The target was a YqcC-like domain-containing protein from Vibrio.

Target sequence: MPTQHQVSALLAQLETQMSALQLWQASSPSQAALSSEQPFAIDTLEPNEWLQWIFIVRINALIEQKQPLPTGFEILPYFEQVGKNQPEMETLLQTISQLDKAFTPC

Starting nanobody, numbered sequentially like the target: QVQLVESGGGLVQPGGSLRLSCAASGFTLSDKKSSWVRQAPGEGFEWVSSIDPGGGTYDGDSAKGRFTTSRDDAKNTLYLQMSNLQPEDTGVYYCATESEDDDRLKIYSWGQGTQVTVSS

Backbone model:
Amino acid sequence: MPTQHQVSALLAQLETQMSALQLWQASSPSQAALSSEQPFAIDTLEPNEWLQWIFIVRINALIEQKQPLPTGFEILPYFEQVGKNQPEMETLLQTISQLDKAFTPC
Amino acid sequence: QVQLVESGGGLVQPGGSLRLSCAASGFTLSDKKSSWVRQAPGEGFEWVSSIDPGGGTYDGDSAKGRFTTSRDDAKNTLYLQMSNLQPEDTGVYYCATESEDDDRLKIYSWGQGTQVTVSS
């Protein structure tokens, strides 16, 4: 079972890693871009933008509101393809793997 | 366990055809919206097409007129029939489905992809 403390720590780790790779943005994409109905908003967002502005924002909001975290999803398969042939992405992918494990039902 | 496995890719000459398959397990494919996406070498992902639970299909600009998305509910398998393939269609093709129905967060399950190479 994921704890909100465990997940929050992993999200902070993601932010640090994304910042080091210059993938963390200061300004949000447009509301139209954030409202995509396509998988991972691939028609409007880069992978790092989806991670920062959709995933991390939503999970942190749930933690702040003390609401149950979602389960039964995986994001690693998408990001593995993004990071294929990019060895600088390895540490980031390890953190994403830990997040997927934390969100997997026991 | 939700799992998606793409297959059917390969090397084809310009003007050729391929049919890609995406076998789903761990859930009923017809209960979810499913999509095909692709990634050309060195490029971002491009949405190709989608099919909703009712069987309605939606095509991106690259697919219009050349690619047909379908689903075989008895085999729990998604298909992409591609025709008149051109070198610009080269890339890895993935299938994706909605995985969580929480109104606050939708996340798609994603396959490992199948390579399509269009070259003379």
């Amino acid at each position: 079972m994921p704890t909100q403390h465990q997940v929050s720590a992993l999200l902070a780790q993601l932010e640090t890693q994304m910042s080091a790779l210059q993938l963390w943005q200061a300004s949000s994409p447009s509301q139209a871009a954030l409202s995509s109905e396509q998988p991972f908003a691939i028609d409007t967002l880069e992978p790092n933008e989806w991670l920062q502005w959709i995933f991390i924002v939503r999970i942190n909001a749930l933690i702040e509101q003390k609401q149950p975290l979602p389960t039964g999803f995986e994001i690693l398969p998408y990001f593995e393809q993004v990071g294929k042939n990019q060895p600088e992405m390895e540490t980031l992918l390890q953190t994403i793997s830990q997040l997927d494990k934390a969100f997997t039902p026991c | 366990q939700v799992q998606l496995v793409e297959s059917g890719g390969g090397l084809v000459q310009p003007g050729g055809s391929l049919r890609l398959s995406c076998a789903a397990s761990g859930f009923t494919l017809s209960d979810k919206k499913s999509s095909w996406v692709r990634q050309a070498p060195g490029e971002g992902f491009e949405w190709v097409s989608s099919i909703d639970p009712g069987g309605g299909t939606y095509d991106g600009d690259s697919a219009k007129g050349r690619f047909t998305t379908s689903r075989d509910d008895a085999k729990n398998t998604l298909y992409l029939q591609m025709s008149n393939l051109q070198p610009e269609d080269t890339g890895v093709y993935y299938c994706a489905t909605e995985s969580e129905d929480d109104d606050r967060l939708k996340i798609y399950s994603w396959g490992q992809g199948t390579q399509v190479t269009v070259s003379s």

All structures and binding outcomes were predicted, without experimental support.

## Mutant 1

The D103->V, R104->Y nanobody may well bind as tightly as the template, the best design so far. In CDR3, position 103 lost only a marginal contact, while 104 exchanged a hydrogen bond to target Q67 for one from its backbone to target R58.

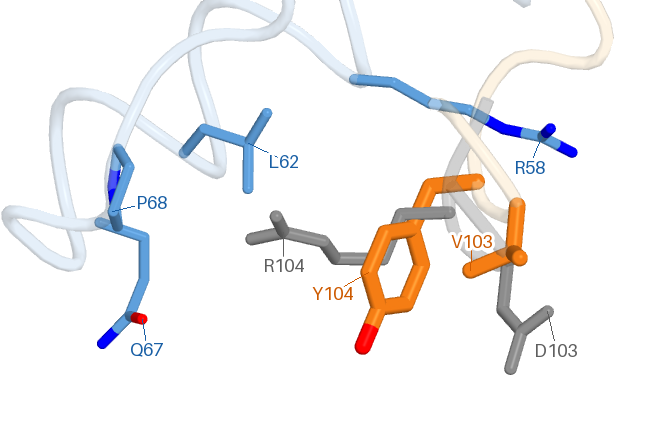
D103->V and R104->Y near target R58 and Q67, with old side chains gray, new ones orange and target residues blue. The close-ups each come from a single predicted structure, whose polar contacts are dashed; a bond that most other predictions lack is treated as absent in the text.

## Mutant 2

Relative to the template, I107->M in CDR3 left predicted complex formation unaffected. Methionine, also hydrophobic, preserved the packing against target F55 and F73, although binder Y108 lost its hydrogen bond to the target E37 backbone.

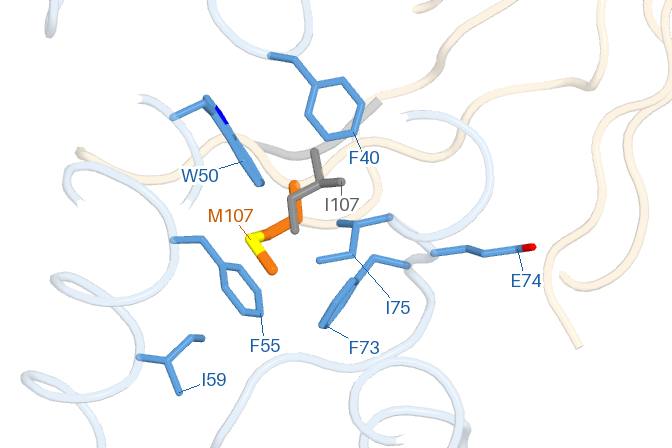
I107->M with target F55 and F73.

## Mutant 3

Against the template, K33->Q in CDR1 was predicted to be equivalent. The lysine's hydrogen bond to the target E37 backbone disappeared without replacement, suggesting that it contributed little here.

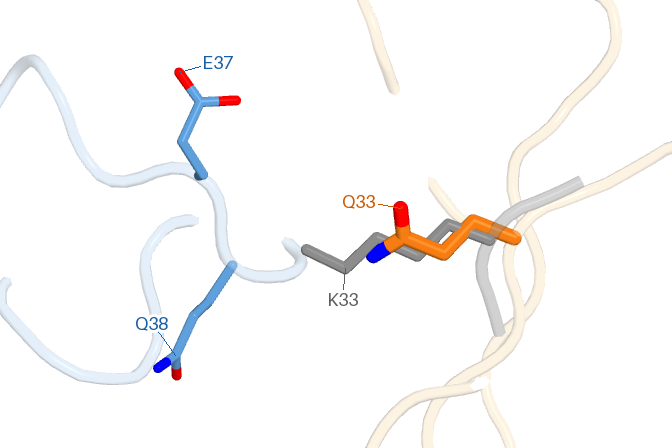
K33->Q with target E37 and Q38.

## Mutant 4

The R104->F, L105->V mutant and the template were computed to bind about the same. A hydrogen bond to target Q67 and packing against target R58 gave way to a backbone hydrogen bond to R58 and hydrophobic contacts with target L62, apparently an even exchange.

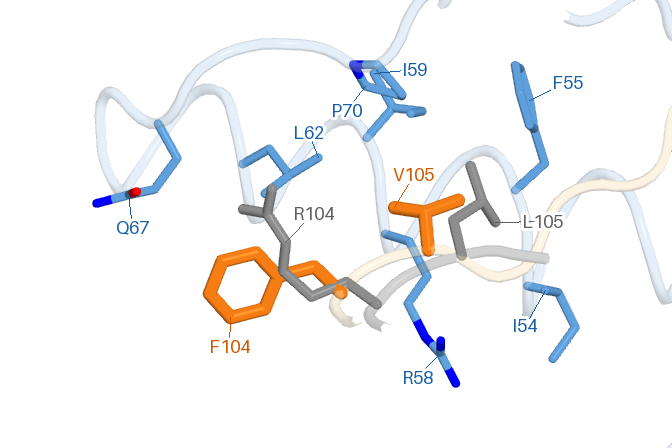
R104->F and L105->V with target R58, L62 and Q67.

## Mutant 5

Next to the template, the CDR3 mutant A96->V, K106->D, Y108->P was predicted to bind worse. Binder A96 and Y108 had rested against target P39, and K106 had paired with target E37, which aspartate might repel. The mutant could not be placed reliably, leaving the cause uncertain.

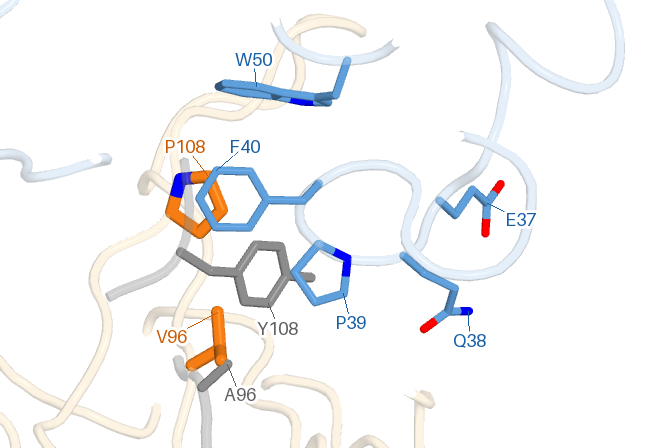
A96->V and Y108->P with target E37, P39 and F40.

## Mutant 6

On its own, S99->R in CDR3 may well match the template's affinity. Arginine packed against target F73, which serine had only grazed. Target R58 gained a salt bridge with binder D102 but also lay near the like-charged binder R104, possibly offsetting the gains.

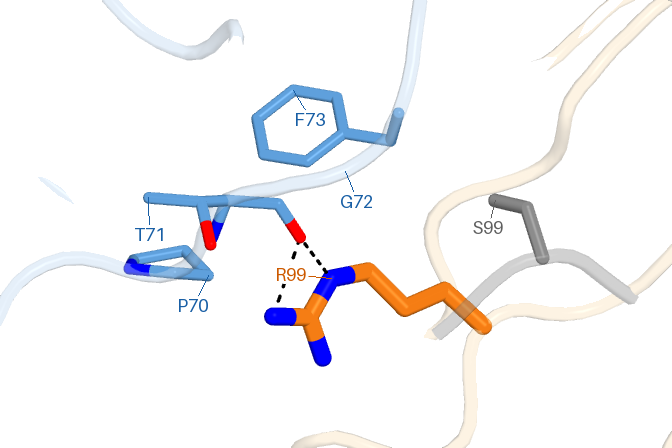
S99->R with target G72 and F73.

## Mutant 7

Relative to the template, D101->T in CDR3 strongly favored complex formation in the predictions and was carried forward. Neither residue made a stable target contact, so the contacts did not explain the improvement.

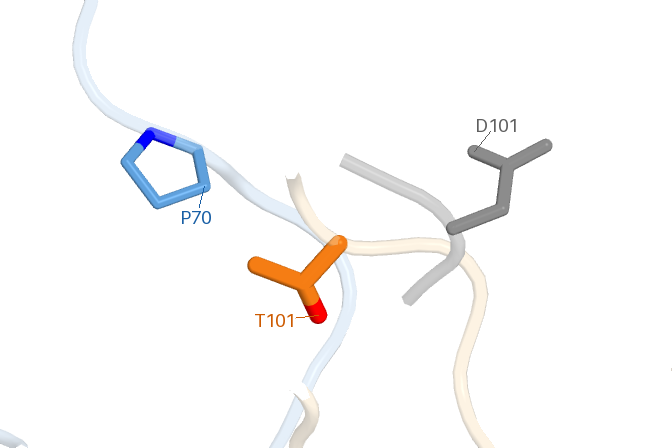
D101->T near target P70.

## Mutant 8

Against the template, S99->A, E100->P and D103->Q together gave stronger predicted binding, and all three were retained. A99 now packed against target F73, P100 brushed target T71 and G72, and position 103 remained unengaged. Binder T101 gained a hydrogen bond to the target T71 backbone, while L105 and W110 reached target F73 and P39, respectively. Proline may have stiffened CDR3, but no mutation was isolated.

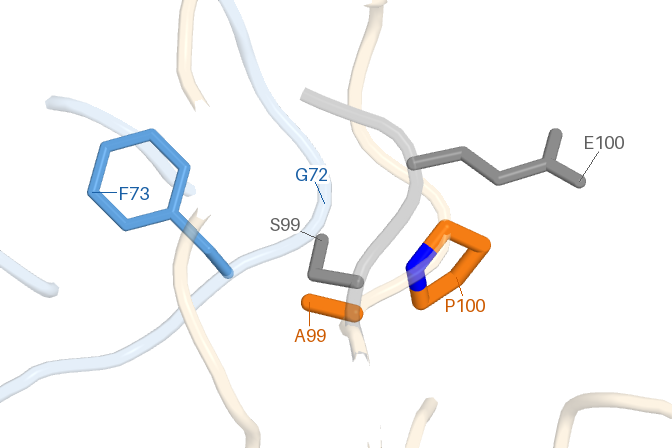
S99->A and E100->P with target G72 and F73.

## Mutant 9

The T101->D, D102->P, I107->L mutant was computed to bind far more weakly than the template. Restoring aspartate removed the hydrogen bond to target T71, and proline made no lasting contact. Leucine still met target W50, F55 and F73 but exchanged I75 for P70. The reversal at 101 was a plausible contributor, given mutant 7.

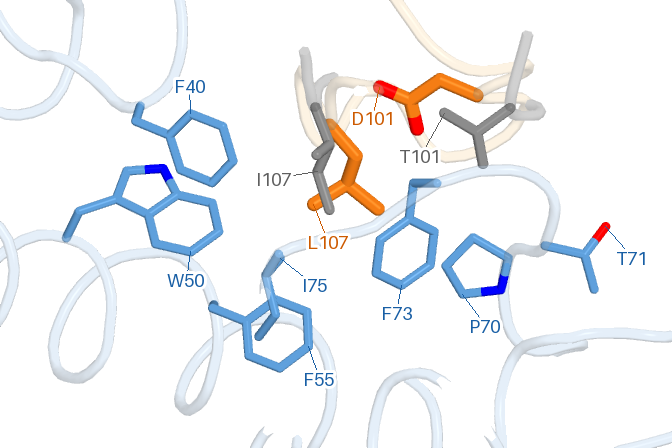
T101->D and I107->L with target W50, F55, T71 and F73.

## Mutant 10

Next to the template, R104->M was predicted to bind far worse. Methionine packed against target R58, replacing hydrogen bonds to R58 and the target P68 backbone. Despite new contacts elsewhere, binder A99 and L105 lost their packing on target F73. Since aromatics at 104 had been tolerated earlier, arginine's value probably depended on the surrounding loop.

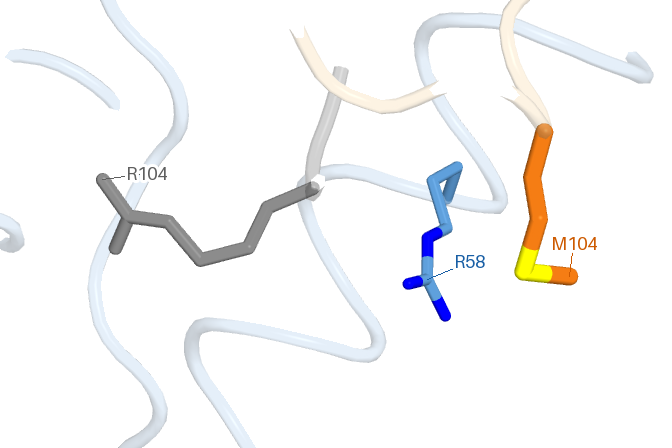
R104->M with target R58, the old binder laid onto the new pose.

## Mutant 11

Taken together, T101->V, I107->W and Y108->I may well leave binding far weaker than the template's. Valine lacked a hydroxyl for hydrogen bonding near target T71, tryptophan may have crowded the site around target F55 and F73, and isoleucine removed the ring beside target P39. Without a dependable pose, these explanations remained tentative.

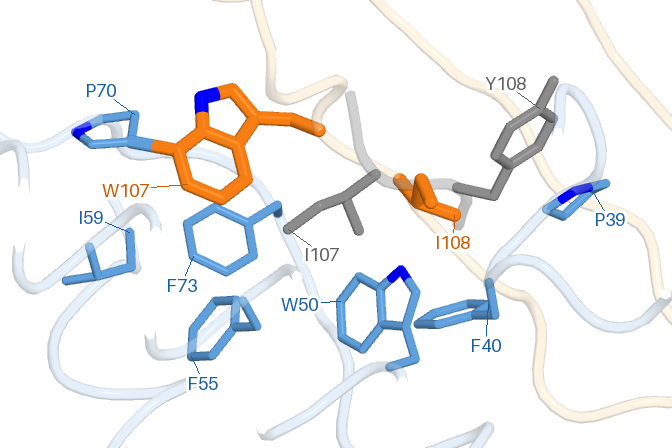
I107->W and Y108->I with target P39, F55 and F73.

## Mutant 12

Relative to the template, K33->R with I107->V strongly disfavored modelled complex formation. Arginine gained a salt bridge to target E37, but the shorter valine lost target F55 and I75, and binder T101 lost its hydrogen bond. The new ion pair apparently could not compensate.

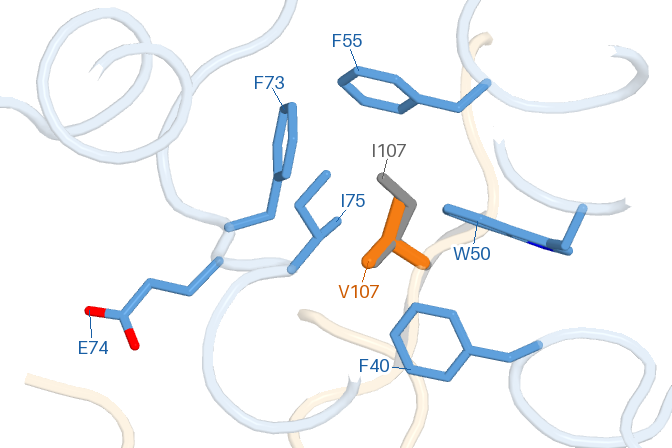
I107->V with target W50, F55, F73 and I75.

## Mutant 13

Against the template, T101->S with L105->S gave weaker predicted binding. S101 kept the hydrogen bond to target T71, whereas S105 lost the leucine's packing against target R58, P70 and F73. The pose shifted, and binder I107 left target W50 and I75. A small polar residue at 105 probably suited this surface poorly.

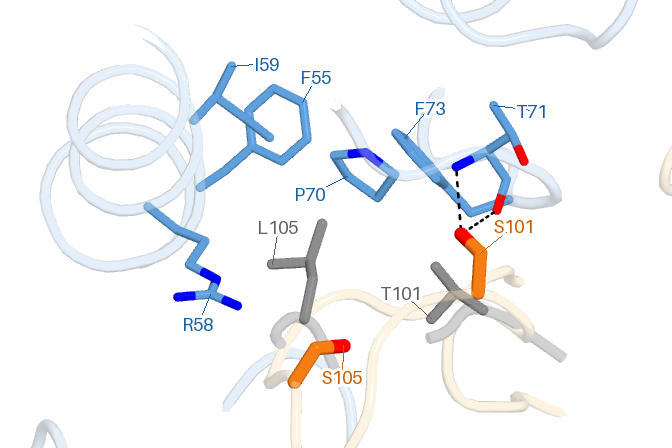
T101->S and L105->S with target R58, P70, T71 and F73.

## Mutant 14

The mutant with K32->R in CDR1 and S50->G in CDR2 was computed to bind tighter than the template and replaced it. Unlike lysine, R32 hydrogen-bonded to the target G72 backbone, while glycine gave up only a faint contact with target Q38. Binder V2 gained packing against target G72 and F73, and K33 paired with target E37. These gains seemingly outweighed contacts lost by binder T101, L105 and I107, though neither mutation was tested alone.

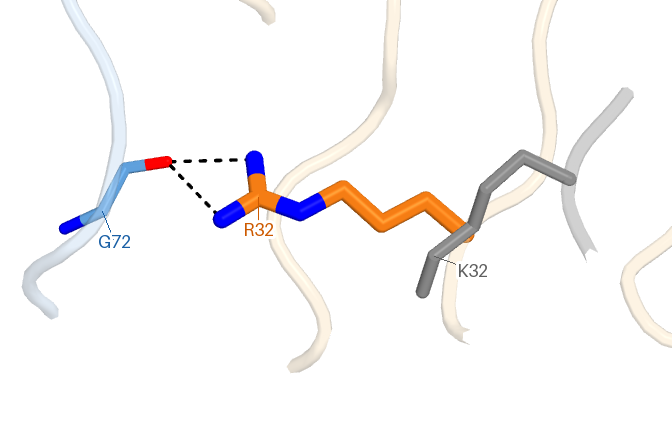
K32->R with target G72.

## Mutant 15

Next to the template, G50->S, R104->G and I107->L together were predicted to bind far worse. S50 made no stable contact, and leucine added target W50 and P70 to its packing partners. However, glycine removed the salt bridge R104 now formed with target E37, and binder K33 lost its own, perhaps leaving that acid poorly complemented.

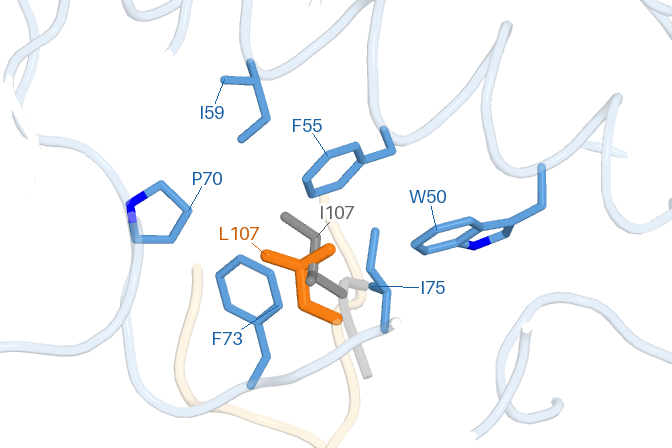
I107->L with target W50, F55, P70 and F73.

## Mutant 16

The R104->Q, Y108->R mutant may well bind far less tightly than the template. It removed a charge that had paired with target E37 and introduced one where tyrosine had covered the nonpolar target P39 and F40. Either could have been costly, but no reliable pose emerged.

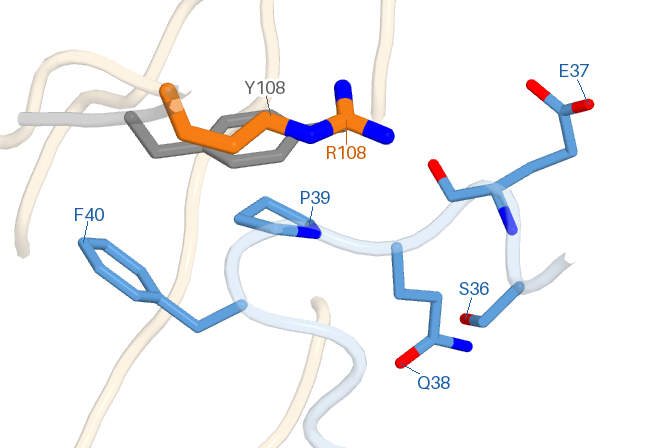
Y108->R with target E37, P39 and F40.

## Mutant 17

Relative to the template, L105->Y disfavored predicted complex formation. Tyrosine packed against target I54, abandoning target P70 and both the packing and the backbone hydrogen bond at target R58. Binder R104 and K106 lost bonds to target E37 and S35, respectively, suggesting that the larger ring disturbed the loop.

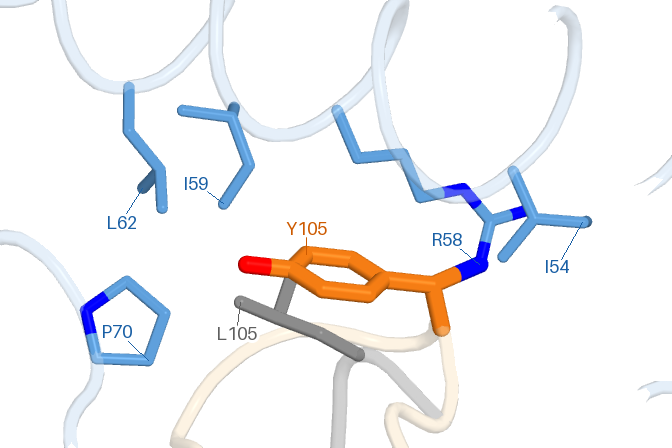
L105->Y with target I54, R58 and P70.

## Mutant 18

Against the template, A99->S with Y108->V gave far weaker predicted binding. Valine still contacted target P39 and F40, but serine only skimmed target F73. Binder V2 also lost F73, K33 lost its salt bridge, and R104 approached the like-charged target R58. Either mutation could have driven these changes.

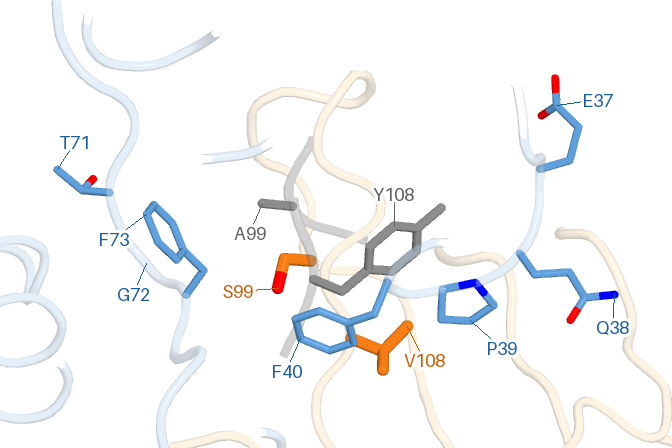
A99->S and Y108->V with target P39, F40 and F73.

## Final design and target preferences

The best design was mutant 14, predicted to bind far better than the start through a confidently modelled interface. It carried K32->R, S50->G, S99->A, E100->P, D101->T and D103->Q.

Final sequence: QVQLVESGGGLVQPGGSLRLSCAASGFTLSDRKSSWVRQAPGEGFEWVSGIDPGGGTYDGDSAKGRFTTSRDDAKNTLYLQMSNLQPEDTGVYYCATEAPTDQRLKIYSWGQGTQVTVSS

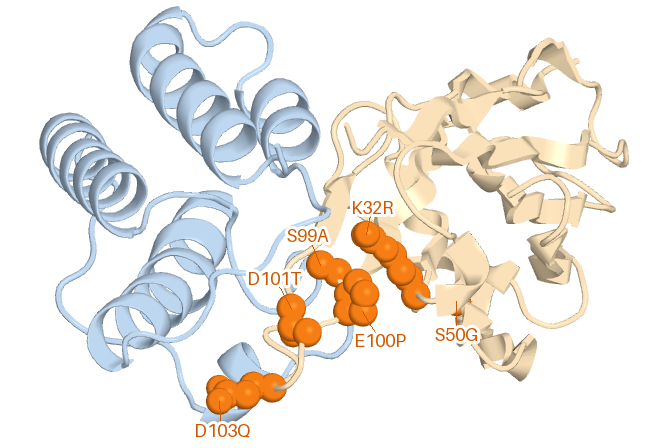
The final complex, with the target pale blue, the binder pale orange and side chains differing from the start as orange spheres.

The predictions favored hydrophobic CDR3 side chains of suitable size: A99 against target F73, L105 against target R58 and P70, I107 against target F55 and F73, and an aromatic Y108 over target P39 and F40. Binder framework residues V37, F45, W47, Y94 and W110, never mutated, covered target Q38 to I42 and P77 to V82.

Around this core, the favored design placed basic K33, R104 and K106 against target E37, and R32 at the target G72 backbone. Threonine was strongly preferred to aspartate at binder 101, for reasons the contacts left open. The predictions argued against tyrosine at 105 and replacing R104 in the improved loop. Serine at 105, valine, leucine or tryptophan at 107, and every replacement of Y108 also accompanied weaker predicted binding, but only in combination with other mutations.